# Mutating a minibinder against a MyD88-like protein

The target, the myeloid differentiation primary response 88-like protein of Paramuricea clavata, presented a largely helical site in which hydrophobic side chains lay among charged and polar ones. An 83-residue minibinder had to cover the former without burying the latter unpaired. Every structure and outcome described here came from prediction, and no affinity was measured.

Target sequence: MIRDQPFIIPLVSDEIFDGFICYAKEDRCFALEILRRLEAPPYCRKICIDFRDYVPGNCRLDQTAKIIEHRCKHLVAILSSNFTNSSNAGFQVRIALNLSPDFVQRRVIPILYEGCDIPEILRPIYRLNYEDSNELPYFWKKLAIALGYNEPDRLRGSPG

Starting binder: EKEMSFYEKIKLILKYAAKKYKDDDDDDDDDFKELIKLFSKYLKKLNDKGLKLVIKVAKTIDPNSFDSFAKLFILIRQFIKKQ

Here is the predicted structure of the unmutated complex.
Amino acid sequence: MIRDQPFIIPLVSDEIFDGFICYAKEDRCFALEILRRLEAPPYCRKICIDFRDYVPGNCRLDQTAKIIEHRCKHLVAILSSNFTNSSNAGFQVRIALNLSPDFVQRRVIPILYEGCDIPEILRPIYRLNYEDSNELPYFWKKLAIALGYNEPDRLRGSPG
Amino acid sequence: EKEMSFYEKIKLILKYAAKKYKDDDDDDDDDFKELIKLFSKYLKKLNDKGLKLVIKVAKTIDPNSFDSFAKLFILIRQFIKKQ
Repeated sequence: MIRDQPFIIPLVSDEIFDGFICYAKEDRCFALEILRRLEAPPYCRKICIDFRDYVPGNCRLDQTAKIIEHRCKHLVAILSSNFTNSSNAGFQVRIALNLSPDFVQRRVIPILYEGCDIPEILRPIYRLNYEDSNELPYFWKKLAIALGYNEPDRLRGSPG
Repeated sequence: EKEMSFYEKIKLILKYAAKKYKDDDDDDDDDFKELIKLFSKYLKKLNDKGLKLVIKVAKTIDPNSFDSFAKLFILIRQFIKKQ
């Protein structure tokens, strides 16, 4: 049934994403880089992003809430001055925080992409810093691990 | 000092939310109509306890705050799920 409807994303609607990318429209280029890096080997994360994964014709606010509440393990929040001015991005973070009041689970993963005033609701949460040259060599792996990536054991037991 | 009816308050909240939701250049009027339809559906699904709670919260929130809209939206969805 669902495989007979190639244009309908309900095939994907039962899929659980590792992460939802929450971004202000002006930061779309960086959101695309995150998408590309995380979906590609070695990380192979399942990522939800609006312009690819949303079903046309539905109320965007309702669809967003349903996806974040039921179909995403984590929400990746791209922080910048653009983010602080985006009501849509703030709405998405707020939905995610209501599902994950326990910071131990790291439901929201903030990324400091551009220096900005960090929203109060996000200040207690450890964030990855893309602007820090000392952190940058570790950035993609740390992000992938926060999204559930398990680094393969390179000493897997038997060679060959 | 005139009190708004609950429905007048909800319409104001939804009109503000549609105006502040920066999706694309598409019209706030279409987003507003969609939010009206969505909230009508939600309100019909609430039992009496849920509706009383939503009315109480709506009286206290700032209709010119997207954060207030978000609180109300989340509250309604959570109540529908649990009832």

The starting design met the target mainly through its helices 2 and 4 and a loop bearing Tyr21. It served as the first lead, and each mutant was made from and compared with the current lead. All mutations were in the binder.

## 1. Asp67Phe and Gln78Lys

In helix 4, Asp67 grazed target Arg94 and Gln78 grazed target Asn98. Due to the two mutations, the predicted interaction was severely undermined, and the mutant was dropped. No reliable bound structure emerged, and such slight original contacts did not explain the loss.

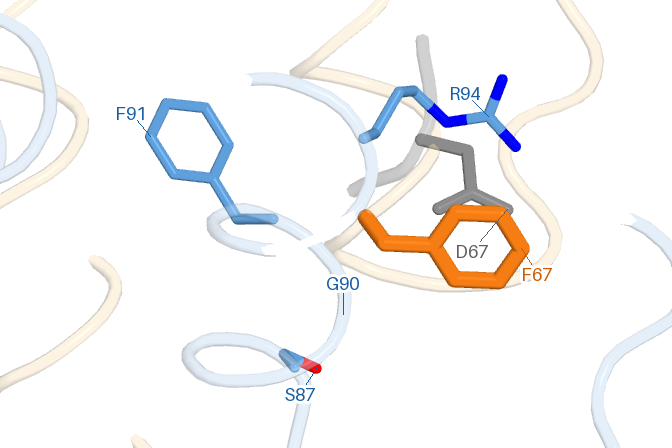
Asp67Phe near target Ser87, Phe91 and Arg94, with the old side chain gray, the new one orange and target residues blue. In every panel, a dashed line is a polar contact in that particular model; the text follows the consensus of the predictions, so the two can differ.

## 2. Leu35Glu, Leu38Met, Phe73Leu and Arg77Leu

Leu35 and Leu38 of helix 2 rested on target Leu61 and Asp62, respectively. In helix 4, Phe73 covered target Leu61, Ala65 and Phe91, while Arg77 formed salt bridges with target Asp62 and Glu69. Our calculations indicated that the set strongly disfavored complex formation, and it was discarded. The binder could not be placed confidently, perhaps because hydrophobic cover and charge pairing were reduced together.

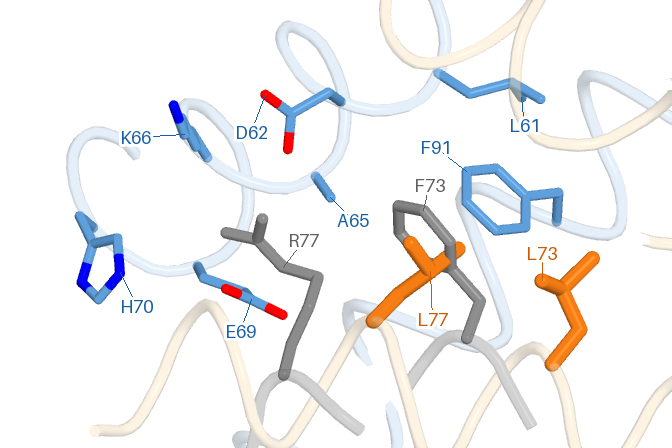
Arg77Leu and Phe73Leu, overlaid on the lead's pose, near target Asp62, Glu69 and Phe91.

## 3. Lys20Thr, Lys22Arg, Glu34Ile and Leu38Ala

Lys20 of helix 1 brushed target Ser87, and loop residue Lys22 had no lasting contact. In helix 2, Glu34 brushed target Cys59 and Leu38 lay against target Asp62. The mutations greatly weakened predicted binding, so the lead stood. The pose was uncertain, although shortening Leu38 plausibly removed useful packing.

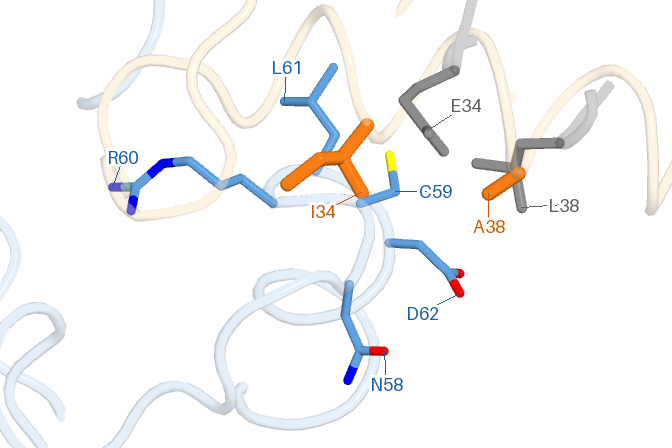
Glu34Ile and Leu38Ala, overlaid on the lead's pose, near target Cys59, Leu61 and Asp62.

## 4. Tyr21Ala, Asp28Asn, Lys71Asp and Arg77Val

Tyr21 lay against target Arg60, Leu61 and Asn88, hydrogen bonding to the last. Asp28 of helix 2 had no steady partner, Lys71 of helix 4 skimmed target Arg94, and Arg77 held its salt bridges. With these mutations, the modelled interaction was badly undermined, and none was kept. No dependable pose resulted, possibly because alanine and valine could not replace the polar contacts of Tyr21 and Arg77.

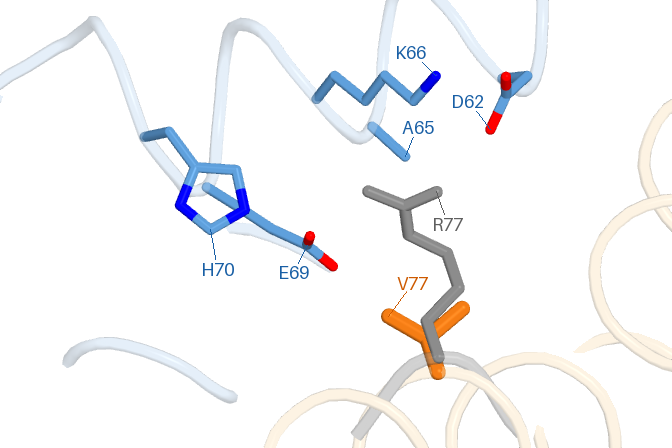
Arg77Val, overlaid on the lead's pose, near target Asp62, Ala65 and Glu69.

## 5. Asp23Glu, Leu35Tyr, Leu38Met and Phe66Trp

The backbone of loop residue Asp23 hydrogen bonded to target Lys25. Leu35 and Leu38 touched target Leu61 and Asp62, and Phe66 of helix 4 touched target Ser87 and Phe91. Calculations indicated that the mutations disfavored complex formation, and the lead was retained. The larger rings may have crowded the interface, but the structure was too uncertain to tell.

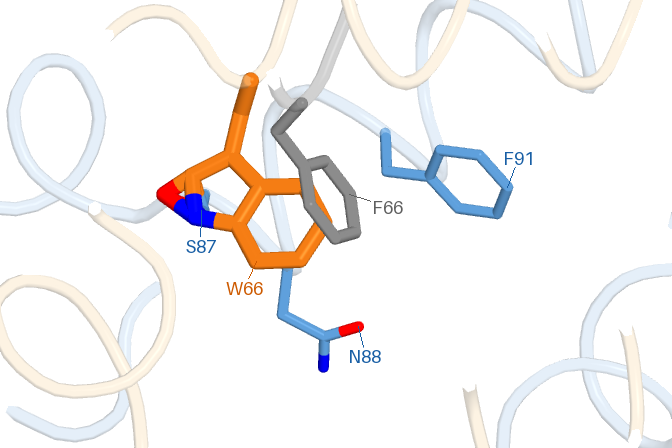
Phe66Trp near target Ser87, Asn88 and Phe91.

## 6. Asp48Glu and Asp67Phe

Asp48 of helix 3 made no persistent target contact, and Asp67 only just reached target Arg94. The pair sharply weakened predicted binding and was rejected. Again no trustworthy pose was found. Asp67Phe was shared with mutant 1, but neither mutant tested it alone.

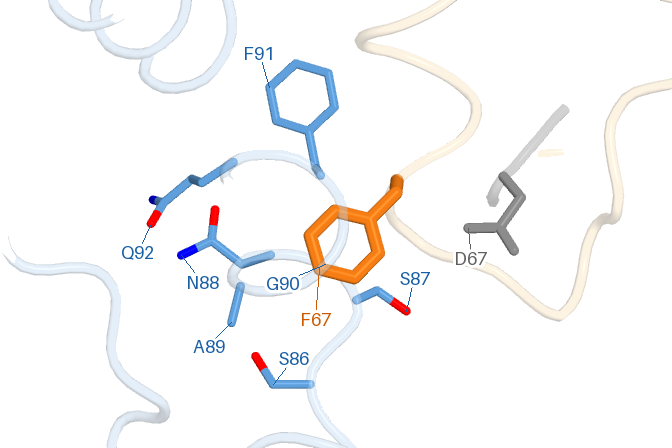
Asp67Phe, overlaid on the lead's pose, near target Ser87, Gly90 and Phe91.

## 7. Lys20Glu, Tyr21Gln, Ala70Val and Lys71Asp

Lys20 and Lys71 lightly touched target Ser87 and Arg94, respectively. Tyr21 covered target Arg60, Leu61 and Asn88, and Ala70 of helix 4 sat on target Phe91. Due to these mutations, the computed interaction was undermined, and the lead was unchanged. The binding mode was unresolved, but as in mutant 4, losing the Tyr21 ring may have contributed.

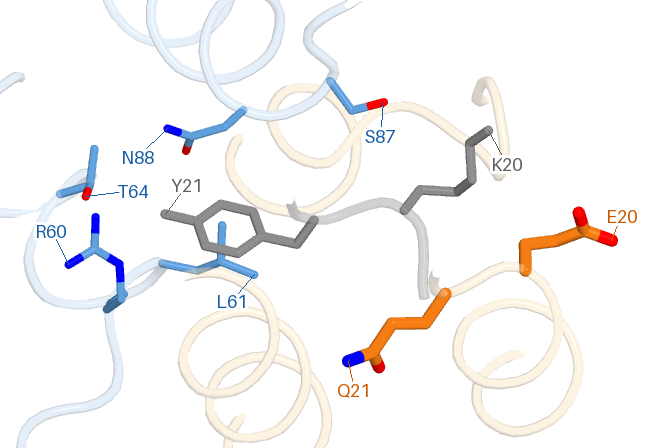
Tyr21Gln and Lys20Glu, overlaid on the lead's pose, near target Arg60, Leu61 and Asn88.

## 8. Asp27Glu, Asp67Phe, Ala70Val and Lys71Asp

Asp27 of helix 2 had no stable partner, Asp67 and Lys71 grazed target Arg94, and Ala70 touched target Phe91. Our calculations indicated that this combination favored complex formation, and it became the current lead.

The binder shifted on the target. Phe67 packed against target Ser87, Gly90 and Arg94, and Val70 against target Phe91 and Arg94. Asp71 and Glu27 formed salt bridges with target Arg94 and Lys25, respectively. Binder Asp31 and Glu34 gained hydrogen bonds, while Tyr21 left target Arg60 and Leu61, and Phe66 left target Phe91.

Arginine offers both a nonpolar stem and a positive tip, and the new helix 4 residues appeared to satisfy both. All three had occurred in unsuccessful mutants, suggesting that they depended on each other or on Glu27.

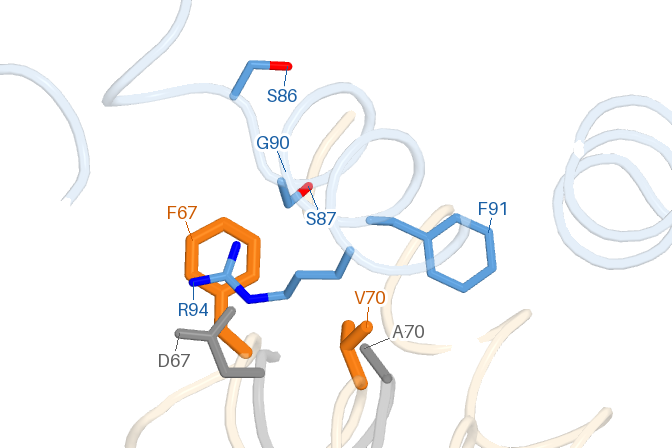
Asp67Phe and Ala70Val near target Gly90, Phe91 and Arg94.

## 9. Val70Thr and Gln78Lys

Val70 lay against target Phe91 and Arg94, while Gln78 scarcely reached target Asn98. The mutations weakened predicted binding and were not adopted. Thr70 kept both neighbors, and Lys78 rested on target Asn98. Threonine resembles valine in shape, so a likely cost was placing a hydroxyl against a nonpolar surface.

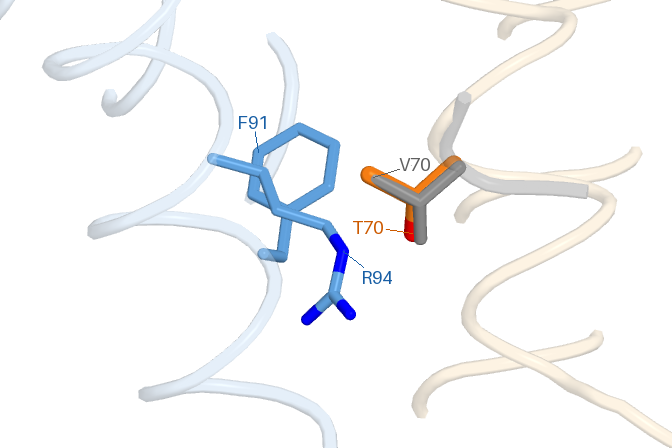
Val70Thr near target Phe91 and Arg94.

## 10. Asp28Asn and Gln78Lys

In the current lead, Asp28 brushed target Ser87 and Gln78 brushed target Asn98. Due to this pair, the predicted interaction was reinforced, and both mutations were carried forward.

Asn28 hydrogen bonded to the backbone of target Asn85 and Ser87 and to the Ser87 side chain, while Phe67 lost contact with that serine. Lys78 hydrogen bonded to target Asn98. Unlike aspartate, asparagine can donate hydrogen bonds, which probably suited this polar patch in the shifted pose, although its effect was not isolated.

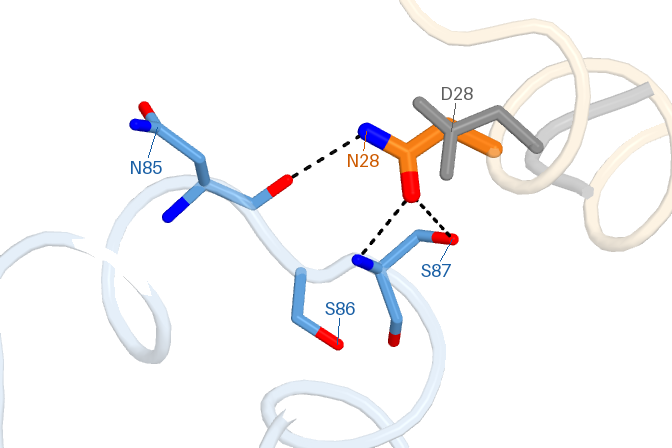
Asp28Asn near target Asn85, Ser86 and Ser87.

## 11. Phe32His and Ile36Leu

Neither helix 2 residue made steady contact with the target. Calculations indicated that the mutations disfavored complex formation, and they were set aside. The new side chains also stayed off the target, and Phe67 regained target Ser87. These contacts did not explain the decline, which may have reflected poorer packing within the binder.

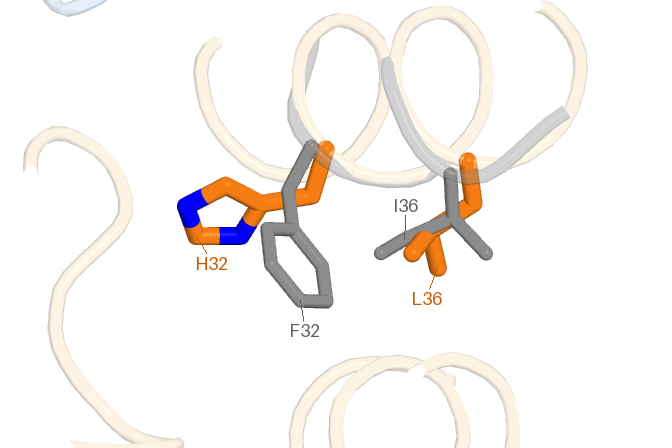
Phe32His and Ile36Leu, with no target residue close enough to draw.

## 12. Leu38Lys and Phe67Thr

Leu38 now covered target Cys59, Leu61 and Asp62, and Phe67 covered target Gly90 and Arg94. The mutations greatly weakened predicted binding, leaving the lead in place. No credible pose remained. Lysine might have paired with target Asp62, but both interface helices lost a hydrophobic side chain, which probably mattered more.

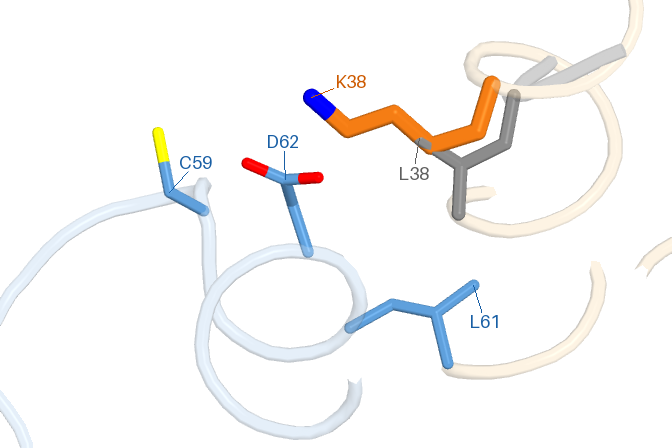
Leu38Lys near target Cys59, Leu61 and Asp62.

## 13. Phe6Tyr, Asp30Glu, Asp48Glu and Val57Ala

These positions, spread over helices 1 to 3, had no lasting target contacts. With the four mutations, the modelled interaction was reinforced, and the mutant became the current lead. None of the new residues engaged the target, but binder Phe73 gained target Ile95, and Ile74 and Arg77 gained target Leu99. The effect was presumably indirect, perhaps through a better seating of helix 4.

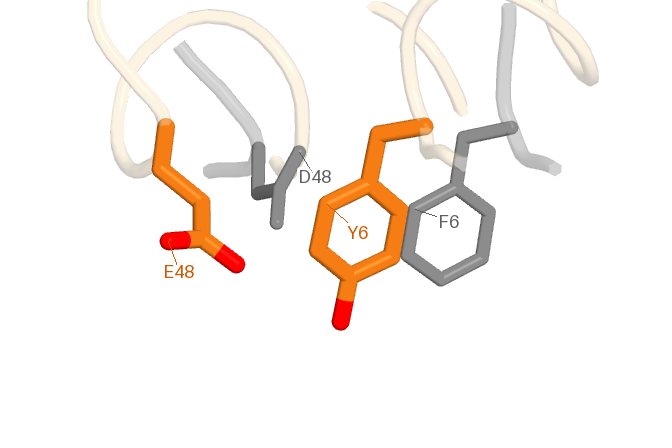
Phe6Tyr and Asp48Glu, with no target residue close enough to draw.

## 14. Ala18Ile and Lys41Arg

Ala18 of helix 1 had no steady target contact. Lys41 of helix 2 formed a salt bridge with target Asp62, close to the like charge of target Lys66. Our calculations indicated that the pair strongly disfavored complex formation, and it was dropped.

Arg41 kept the salt bridge, Ile18 stayed off the target, and binder Asp31 and Phe67 picked up target Ser87. However, the recently gained contacts with target Ile95 and Leu99 disappeared. Either larger side chain may have unseated helix 4.

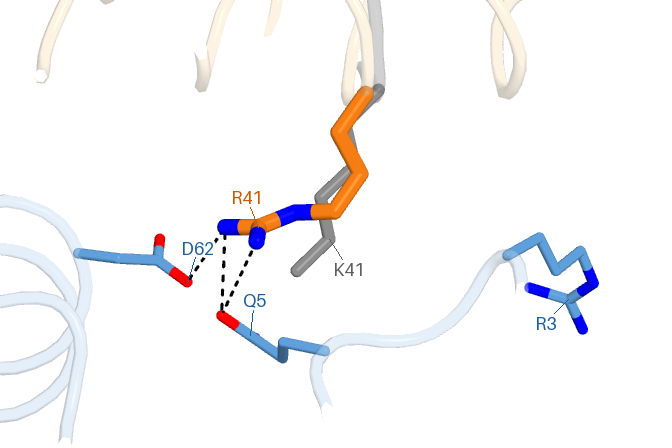
Lys41Arg near target Arg3, Gln5 and Asp62, with the previous binder overlaid on the new pose.

## 15. Asp31Glu, Glu34Gln, Leu38Pro and Lys41Met

Along helix 2, Asp31 hydrogen bonded to the backbone of target Asn88, and Glu34 to that of target Arg60 and Leu61. Leu38 covered target Cys59, Leu61 and Asp62, and Lys41 paired with that aspartate. The mutations severely weakened predicted binding and were rejected. No pose was convincing. Proline probably distorted the helix, and methionine could not form the salt bridge.

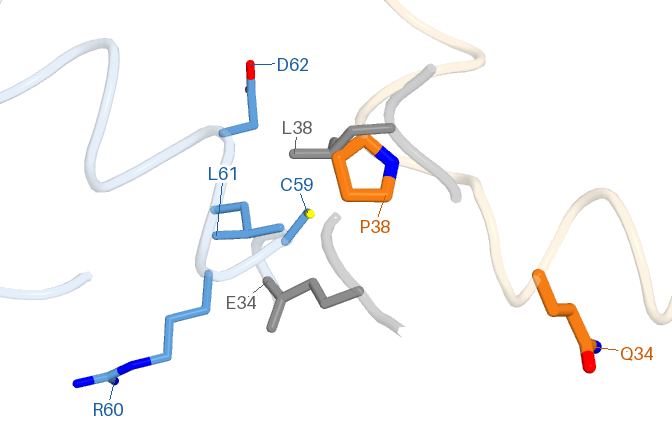
Leu38Pro and Glu34Gln near target Cys59, Arg60, Leu61 and Asp62.

## 16. Asn28Asp, Leu38Glu, Tyr42Glu and Arg77Ile

Asn28 hydrogen bonded to target Asn85 and Ser87. Leu38 and Tyr42 of helix 2 both touched target Asp62, the tyrosine through a hydrogen bond, and Arg77 paired with target Glu69. Due to these mutations, the computed interaction was heavily undermined, and the lead was kept. The pose was indeterminate, but two new carboxylates beside target Asp62 would be expected to repel it, and isoleucine removed a salt bridge.

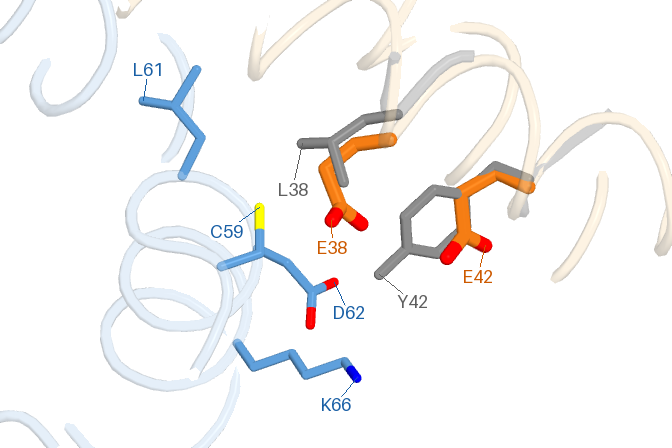
Leu38Glu and Tyr42Glu near target Leu61, Asp62 and Lys66.

## The final design and the target's preferences

Mutant 13, which also carried the mutations of mutants 8 and 10, was the best overall. Its interface was modelled with confidence, and its predicted binding was far better than that of the starting design.

Final binder: EKEMSYYEKIKLILKYAAKKYKDDDDENDEDFKELIKLFSKYLKKLNEKGLKLVIKAAKTIDPNSFFSFVDLFILIRKFIKKQ

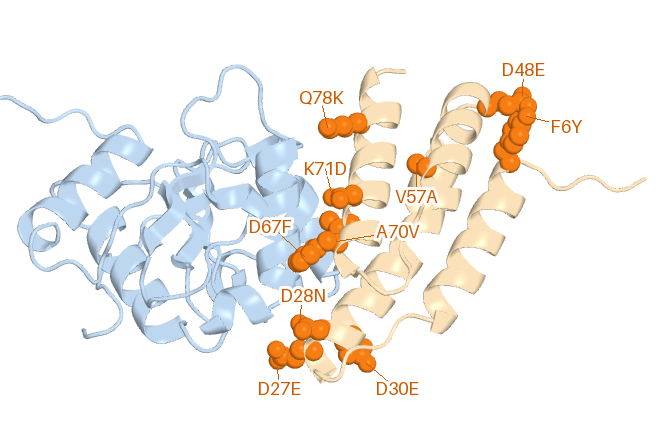
The final complex, with the target pale blue, the binder pale orange and side chains that differ from the start as orange spheres.

On binder helix 4, the predictions favored hydrophobic Phe67, Val70, Phe73 and Ile74 over target Gly90, Phe91, Arg94, Ile95 and Leu99. Complementary polar groups bordered this patch: Asp71 for target Arg94, Arg77 and Lys81 for target Glu69, and Lys78 for target Asn98.

On helix 2, they favored Leu38 against target Cys59, Leu61 and Asp62, with Lys41 and Tyr42 satisfying that aspartate. Glu27 paired with target Lys25, while Asn28, Asp31 and Glu34 hydrogen bonded to the target backbone.

The predictions argued against replacing Leu38, making Arg77 nonpolar, introducing polar residues at binder positions 67 and 70, and placing acids beside target Asp62. Mutations away from the interface could not be assumed neutral. Because every mutant carried several changes, these preferences remained inferences from combinations.